Scientist: The target is an RNA-binding S4 domain-containing protein from Burkholderiales, possibly just one domain of it: MEKENVRIDKWLWAARFFKTRSLAQDAVERGRVRIGGEPVKPARAVKMNDRIMIDNGSDRWEVIVAAISGSRGPAPVARTLYFETDESIARRENDKAARRLYPEPSMDIKGRPTKRDRRAMERVGEE

The starting binder is a nanobody: QLQLVESGGGLVQAGGSLRLSCTASGSTSLMGWFRQGPGKEREFVAVINWLLDRTYYVDSVKGRFTISRDNAKNTLYLQMNSLKSEDTAVYYCAAKSEVSPSKFYWGKGTRVTVSS

Predicted complex (target, then binder):
């Protein structure tokens, strides 16, 4: 009997919220990933309809699981693993609007190497 | 902008059937149905994912509900059979646009009431 048992850290990587499994696991361990307002363990199995809050360092997301997969496919496929809530979309769009009113002088360099920022652009669905 | 228009809701006796429809104004990679009962959170019902070629249902509707599509009409259906009072909710169509890959769109909802 085949069982769809995918750990949340693996699912987060498969959905492209984090570039690597290690980054996903670390974010979960630090309480940056929550279900029902509570931090979860990296090995927590993902279920359909889970409502997951994700802080990936650059943005805060709230998503509803729409598929259980541990395979990291191309970005268009990864984006179909979840639905983003209306509240999450509104918050992120409001943040974009605020940036247009008050543009920042430079790209954000959060202690990353100066090889500029492809990683920040690979957070889920922004491309 | 992707627009979603639901129809087919109404009042039905327990044991009865309804078919919900949702027409999308553009190309989608994912469409599905969610519902929100009185005083409850919105919950997943069924989704069809064209890119994964997969269909998912919440356990409480398996065997009773069938999700399907008509690509020629750009329309998603939910056939609901053997309805129970617990199925009473506003049913929302949801879709992910193929053109704007980070965005999800929701319809206004269609009300389904199941009476004894």
């Amino acid at each position: 009997m085949e069982k769809e048992n995918v750990r949340i850290d693996k699912w987060l990587w498969a959905a492209r919220f984090f570039k690597t499994r290690s980054l996903a696991q670390d974010a979960v361990e630090r309480g940056r990933v929550r279900i029902g307002g509570e931090p979860v363990k990296p090995a927590r199995a993902v279920k359909m309809n889970d409502r997951i809050m994700i802080d990936n360092g650059s943005d805060r997301w709230e998503v509803i699981v729409a598929a259980i997969s541990g395979s990291r496919g191309p970005a268009p496929v990864a984006r179909t693993l979840y639905f983003e809530t209306d509240e999450s979309i509104a918050r992120r769009e409001n943040d974009k609007a605020a940036r247009r009113l008050y543009p920042e002088p430079s790209m954000d360099i959060k202690g990353r190497p100066t090889k500029r920022d492809r990683r920040a652009m690979e957070r889920v669905g922004e491309e | 902008q992707l627009q979603l228009v639901e129809s087919g809701g109404g009042l039905v006796q327990a044991g009865g059937s309804l078919r919900l429809s949702c027409t999308a104004s553009g190309s989608t990679s994912l469409m599905g149905w969610f519902r929100q009962g009185p005083g409850k959170e919105r919950e997943f019902v069924a989704v069809i994912n064209w890119l994964l070629d997969r269909t998912y249902y919440v356990d409480s509707v398996k065997g009773r509900f069938t999700i399907s599509r008509d690509n020629a009409k750009n329309t998603l259906y939910l056939q609901m059979n053997s309805l129970k009072s617990e199925d009473t909710a506003v049913y929302y169509c949801a879709a992910k646009s193929e053109v704007s890959p980070s965005k999800f769109y929701w319809g206004k909802g269609t009300r389904v009431t199941v009476s004894s």

Where does it sit?

Colleague: On helices, strands and loops that include the target's Met48, Arg79, Thr80 and Phe83. Numbering is sequential along each chain, not by an antibody scheme. Every structure and change in binding here is computed, not measured.

Scientist: The binder's Leu30 rests against target Thr80 and Phe83. Would arginine in its place be an upgrade?

Colleague: No, a predicted downgrade, so the start remains the parent sequence, the one we build on. No reliable pose emerges; a charge probably suits this partly nonpolar patch poorly.

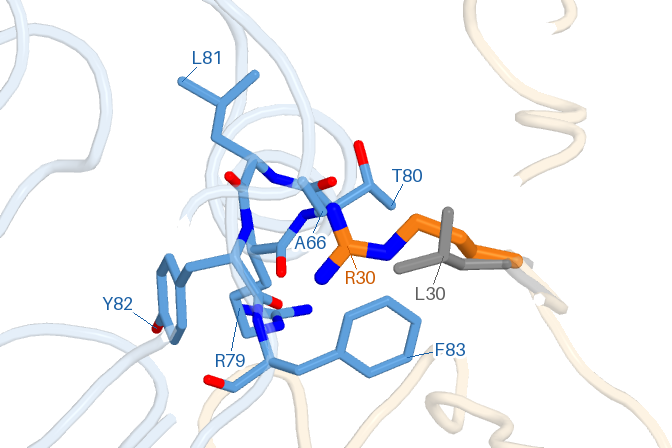
Arginine in place of binder Leu30, overlaid on the parent's pose near Thr80 and Phe83, with the old side chain gray, the new orange and target residues blue. The close-ups each come from a single predicted structure, whose polar contacts are dashed; the description keeps to bonds found in a majority of the models.

Scientist: Binder Val99 has no steady contact, while Phe104 lies against target Tyr82, Phe83 and Glu84. With glutamate in place of Val99 and tyrosine in place of Phe104, would binding strengthen?

Colleague: Yes, it is predicted to, and this becomes the parent sequence. Tyr104 keeps those contacts, meets target Arg79, and hydrogen-bonds to Tyr82 and the Arg79 backbone. Glu99 finds no steady partner, so the hydroxyl may be responsible, though the substitutions aren't separated.

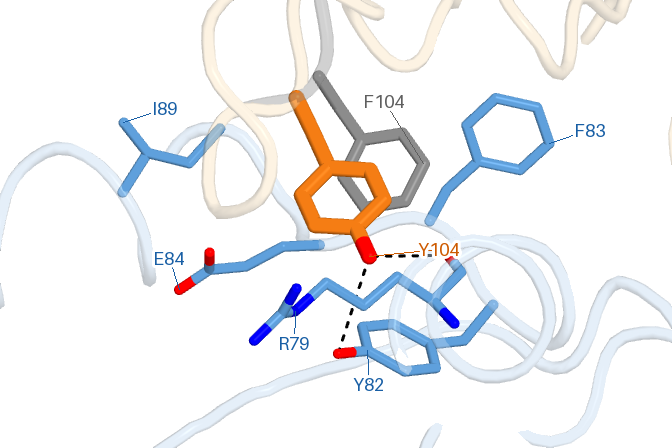
Tyrosine in place of binder Phe104, with target Arg79, Tyr82, Phe83 and Glu84.

Scientist: Imagine threonine in place of Ser29, which grazes target Thr80, and prolines in place of Leu30, on Thr80 and Phe83, and Tyr56, on Met48 and Ala67. How would affinity compare?

Colleague: Predicted affinity is far lower, and the variant has no dependable pose. Proline restricts the backbone and may distort both contact regions.

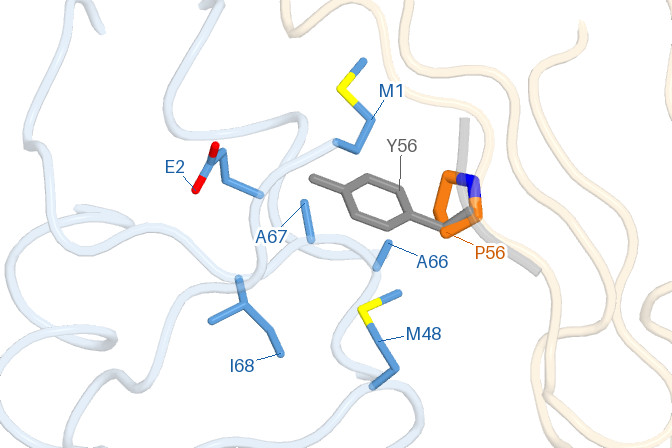
Proline in place of binder Tyr56, near target Met48 and Ala67.

Scientist: Binder Ala94 touches target Phe83, and Tyr104 bonds to target Arg79 and Tyr82. Does valine in place of Ala94, with phenylalanine in place of Tyr104, reduce the hold?

Colleague: Yes, the modelled hold is reduced. Val94 still meets Phe83, but Phe104 makes neither hydrogen bond, and binder Trp106 loses one to target Glu84. Binder Tyr56 gains one to target Ile68, apparently too little compensation.

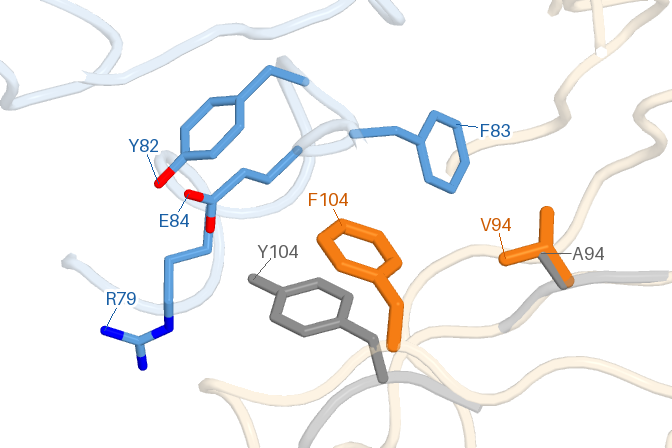
Phenylalanine in place of binder Tyr104 and valine in place of Ala94, near target Arg79 and Phe83, with the parent overlaid on the new pose.

Scientist: Suppose glycine goes in place of Lys96, which lies against target Arg79. Is that an upgrade?

Colleague: Yes, a predicted upgrade, and it is carried forward. Gly96 only brushes target Phe83, and binder Tyr104 loses its bond to Tyr82. Removing a positive charge beside Arg79 plausibly outweighs that loss.

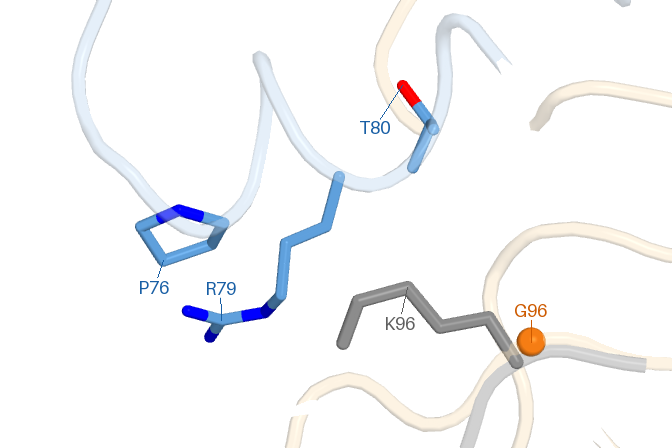
Glycine in place of binder Lys96, with target Pro76, Arg79 and Thr80.

Scientist: If the binder carried valines in place of Met31, which skims target Phe83, and Tyr56, which rests on target Met48, would binding get stronger?

Colleague: No, it is predicted to weaken greatly. There is no trustworthy pose, so contacts can't say which substitution is responsible.

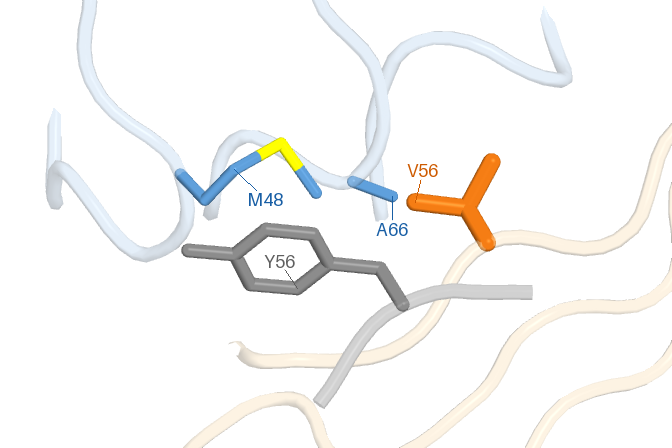
Valine in place of binder Tyr56, near target Met48 and Ala66.

Scientist: Picture isoleucine in place of Ala94, against target Phe83, and tyrosine in place of Glu99, which just reaches target Arg79. How does affinity compare?

Colleague: It is computed to be far lower, with no convincing placement. Isoleucine may be too bulky beside Phe83, though the tyrosine could contribute.

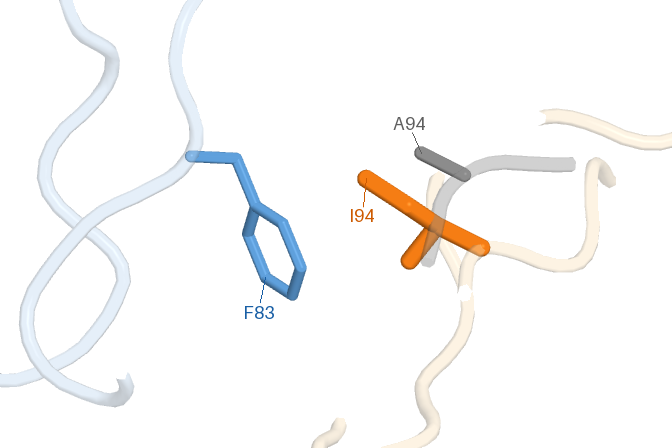
Isoleucine in place of binder Ala94, beside target Phe83.

Scientist: Binder Gly32 hardly reaches target Phe83. Does alanine in its place loosen the hold?

Colleague: No, the predicted hold is about the same, and the parent sequence keeps glycine. The added methyl settles against Phe83, so it seems to fit without adding much.

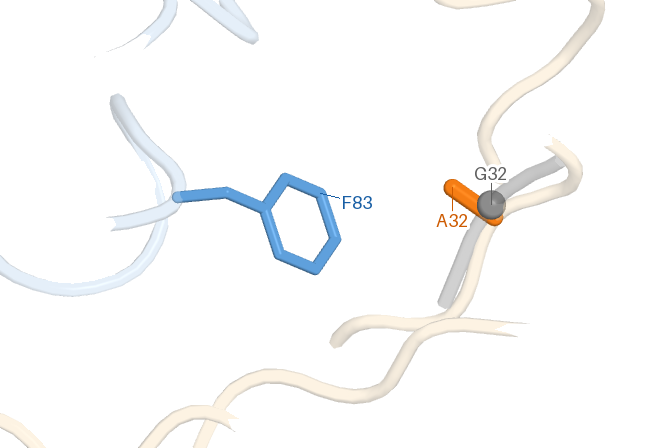
Alanine in place of binder Gly32, beside target Phe83.

Scientist: Binder Asn49 hydrogen-bonds to target Thr80, while Ala95 and Gly96 graze target Phe83. Would glutamine in place of Asn49, leucine in place of Ala95 and tyrosine in place of Gly96 be an upgrade?

Colleague: No, a modelled downgrade. Gln49 keeps the bonds, Leu95 still grazes Phe83, and Tyr96 meets target Arg79. That arginine gains a salt bridge with binder Glu98 but also has binder Lys103 nearby, while binder Leu51 loses its packing against Thr80. These mixed changes offer no single cause.

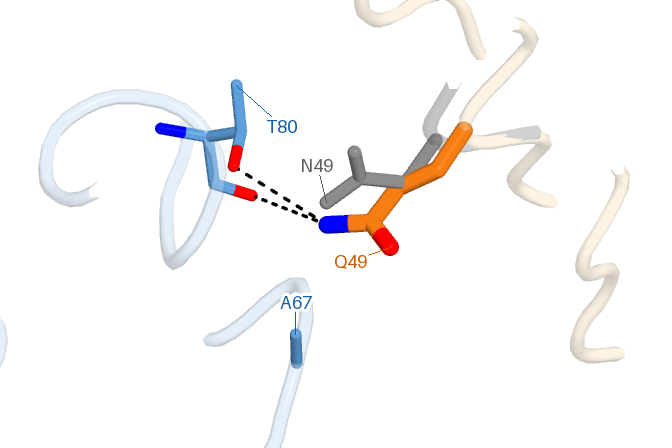
Glutamine in place of binder Asn49, with target Ala67 and Thr80.

Scientist: With valine in place of Leu30, which sits against target Thr80 and Phe83, would binding get stronger?

Colleague: No, it is expected to weaken. Valine touches both residues, and the binder even gains contacts elsewhere, so contacts alone don't explain it. Perhaps the longer leucine fills the space better.

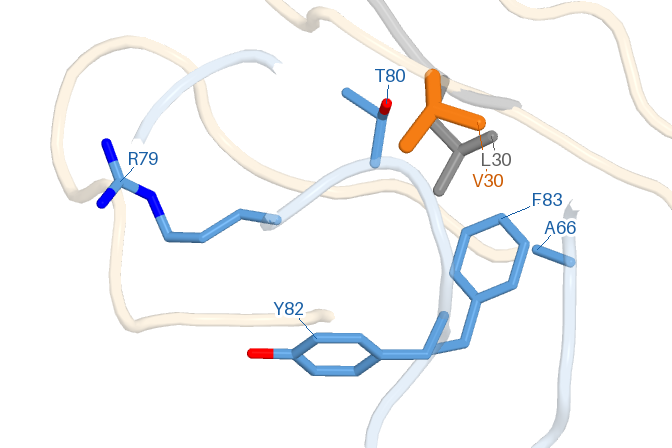
Valine in place of binder Leu30, near target Thr80 and Phe83.

Scientist: Imagine tryptophan in place of Leu52, which skims target Ala67, Val77, Thr80 and Leu81, and glutamine in place of Ser97, which brushes Arg79. Add valine in place of Tyr104, which bonds to the Arg79 backbone and covers Tyr82 through Glu84. How would affinity compare?

Colleague: Far lower, by prediction, and no pose is reliable. Losing the tyrosine's ring and hydroxyl is a plausible cause, but it isn't isolated.

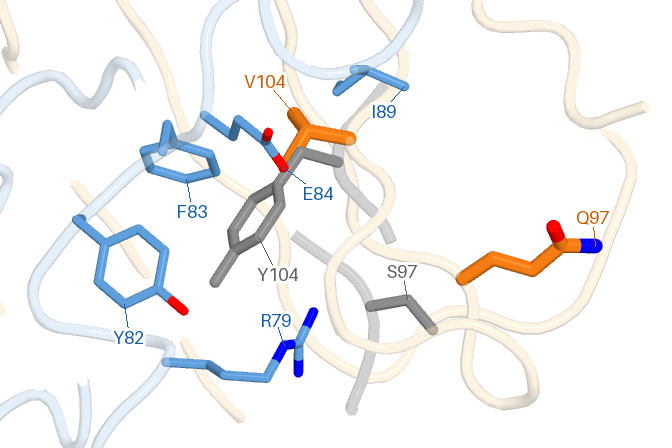
Valine in place of binder Tyr104 and glutamine in place of Ser97, near target Arg79, Tyr82, Phe83 and Glu84.

Scientist: Binder Trp50 has no steady contact, Gly96 grazes target Phe83, and Glu99 grazes target Arg79. Do leucines in place of Trp50 and Gly96, with valine in place of Glu99, reduce the hold?

Colleague: No, the predicted hold becomes firmer, and all three enter the parent sequence. Leu96 nestles against target Arg79 and Thr80, and binder Ser102 gains a backbone hydrogen bond to Arg79, although binder Asn49 loses its bond to the Thr80 backbone. Leu50 and Val99 make no steady contact. Uncharged packing by Leu96 may help, though indirect effects of the others remain possible.

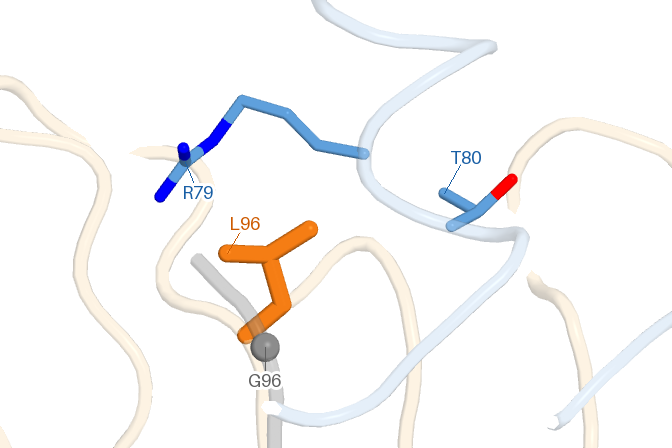
Leucine in place of binder Gly96, with target Arg79 and Thr80.

Scientist: Suppose we have glutamate in place of Ser29 and tyrosine in place of Leu52, which lightly touch target Thr80 and Val77 respectively. An upgrade?

Colleague: No, a large predicted downgrade. Tyr52 presses on Val77, while Glu29 only skims Pro76 and Thr80. Binder Asn49 and Leu51 lose packing against Thr80 and Pro76, and the Ser102 bond goes, suggesting that the larger residues unsettle the fit along this helix.

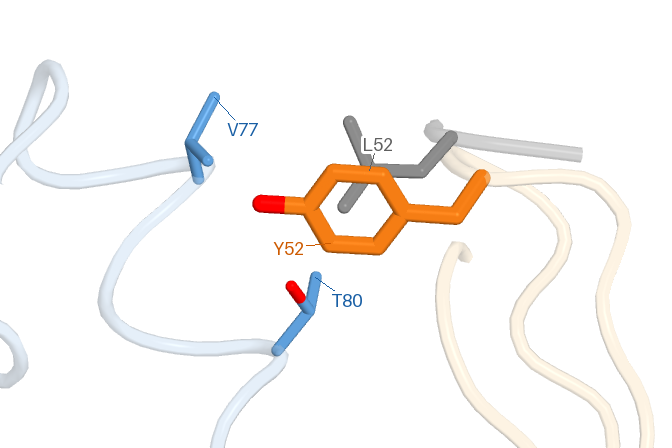
Tyrosine in place of binder Leu52, with target Val77 and Thr80.

Scientist: If the binder carried glutamine in place of Leu96, which rests on target Arg79 and Thr80, would binding strengthen?

Colleague: No, modelled binding weakens. Gln96 keeps Arg79 but loses Thr80, and backbone bonds from binder Ser102 to Arg79 and binder Arg42 to target Arg51 disappear. This lone substitution suggests that leucine's nonpolar, branched shape matters here.

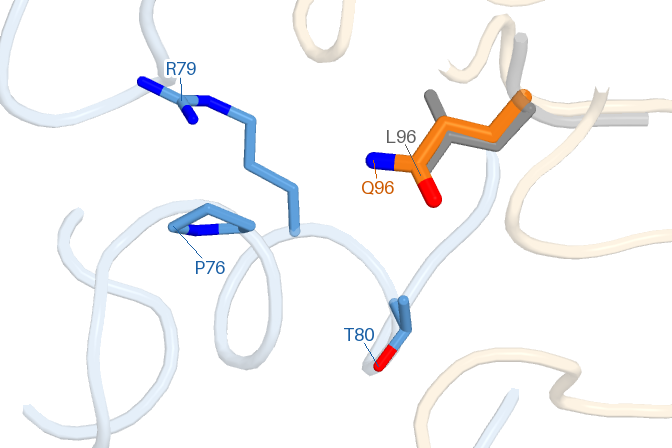
Glutamine in place of binder Leu96, with target Pro76, Arg79 and Thr80.

Scientist: Consider histidine in place of Leu51, on target Pro76, Val77 and Thr80; phenylalanine in place of Tyr56, on Met48; and asparagine in place of Ala95, just reaching Phe83. How does affinity compare?

Colleague: It is predicted to be far lower. His51 loses Pro76, Asn95 has no steady contact, and Phe56 adds target Ala67 and Ile68. The pose shifts: binder Phe44 gains contacts, but Leu30 leaves target Phe83, Phe34 leaves target Ile64, and Glu41 loses its salt bridge to target Arg51. That rearrangement probably costs more than it returns.

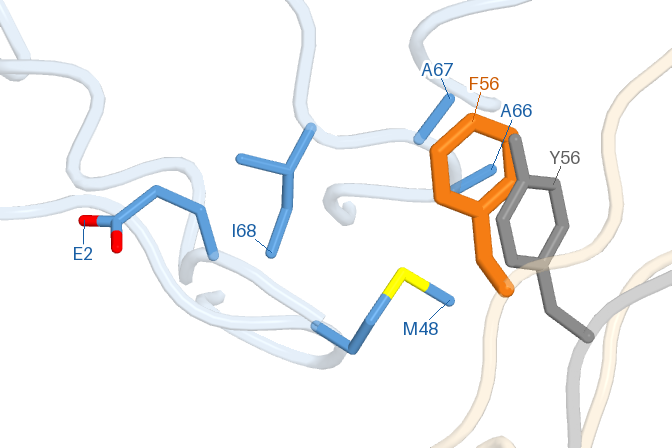
Phenylalanine in place of binder Tyr56, near target Met48, Ala67 and Ile68.

Scientist: Binder Gly32 skims target Phe83, and Ser102 has its backbone bond to target Arg79. Does isoleucine in place of Gly32, with glutamate in place of Ser102, reduce the hold?

Colleague: Yes, the computed hold drops sharply. Glu102 scarcely reaches Arg79 despite its opposite charge. Ile32 meets Phe83 and binder Tyr104 gains contacts, but binder Leu30 and Phe34 lose Phe83 and Ile64. The isoleucine may crowd its neighbors away.

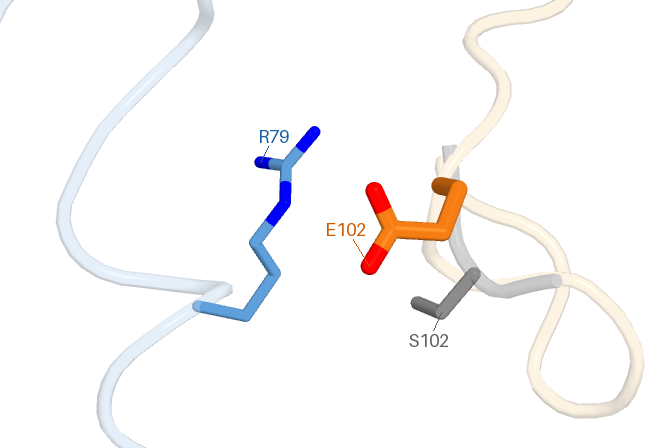
Glutamate in place of binder Ser102, beside target Arg79.

Scientist: Suppose asparagine goes in place of Tyr56, on target Met48, with lysine in place of Ser102 and tryptophan in place of Tyr104, both bonded to target Arg79. Is that an upgrade?

Colleague: No, a large downgrade in predicted binding. Asn56 and Trp104 keep the packing partners, but Trp104 bonds to the backbone of target Tyr82 instead. Lys102 brings positive charge near Arg79. Repulsion and the lost Arg79 bonds may both contribute.

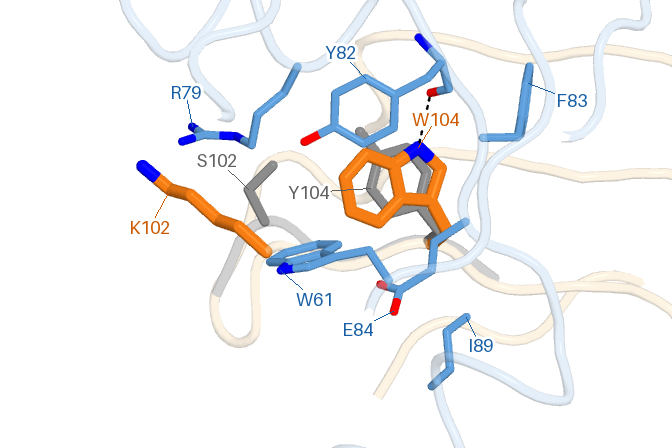
Tryptophan in place of binder Tyr104 and lysine in place of Ser102, near target Arg79, Tyr82, Phe83 and Glu84.

Scientist: Take alanine in place of Leu51, on target Pro76, Val77 and Thr80; lysine in place of Leu96, on Arg79 and Thr80; and serine in place of Val99, which has no steady partner. Would binding strengthen?

Colleague: No, it is predicted to weaken greatly. Ala51 loses Pro76, Lys96 keeps only Arg79, Ser99 stays unengaged, and the Ser102 bond goes. Thinner packing and a positive charge beside Arg79 are likely reasons.

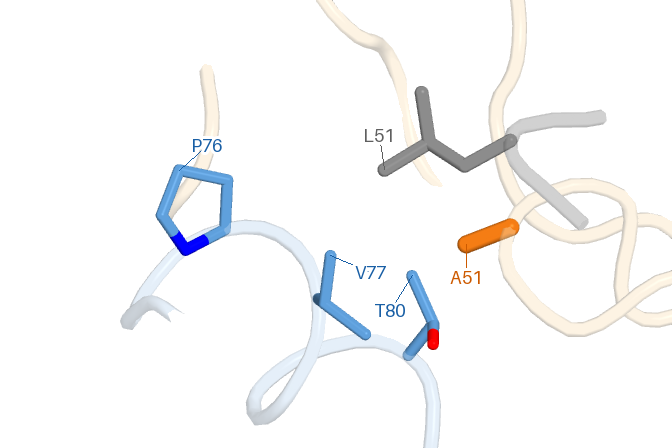
Alanine in place of binder Leu51, with target Pro76, Val77 and Thr80.

Scientist: Which design comes out best overall?

Colleague: The one with leucines in place of the original Trp50 and Lys96, and tyrosine in place of Phe104. It has a confidently modelled interface and is predicted to bind far better than the start: QLQLVESGGGLVQAGGSLRLSCTASGSTSLMGWFRQGPGKEREFVAVINLLLDRTYYVDSVKGRFTISRDNAKNTLYLQMNSLKSEDTAVYYCAALSEVSPSKYYWGKGTRVTVSS

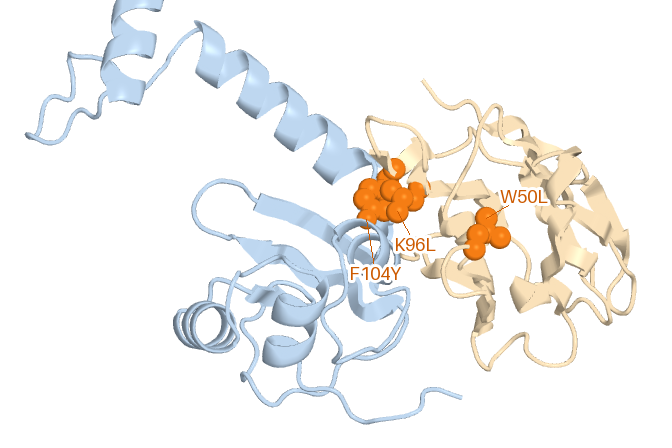
The whole complex, with the target pale blue, the binder pale orange and side chains that differ from the start as orange spheres.

Scientist: So what does this target want from a binder?

Colleague: The predictions favor a nonpolar surround for target Phe83, supplied by binder Leu30, Phe34, Val47 and Ala94. Leucine beats valine and arginine at 30, and small residues seem safest at 32 and 94. Along the target helix bearing Arg79 and Thr80, they favor binder leucines at 51 and 96, with hydrogen bonds from Asn49, the Ser102 backbone and Tyr104. Binder Phe44 and Tyr56 cover target Met48, while Glu41, Arg42 and Trp106 add polar links to target Arg51, Glu84 and Asp86, though none of these is varied alone.

They disfavor positive charge near target Arg79 and, on the less certain evidence of combined substitutions, bulk at binder positions 32 and 94, prolines at contact sites, and replacing Tyr56 or Tyr104. A new contact seems worth little when it displaces established ones.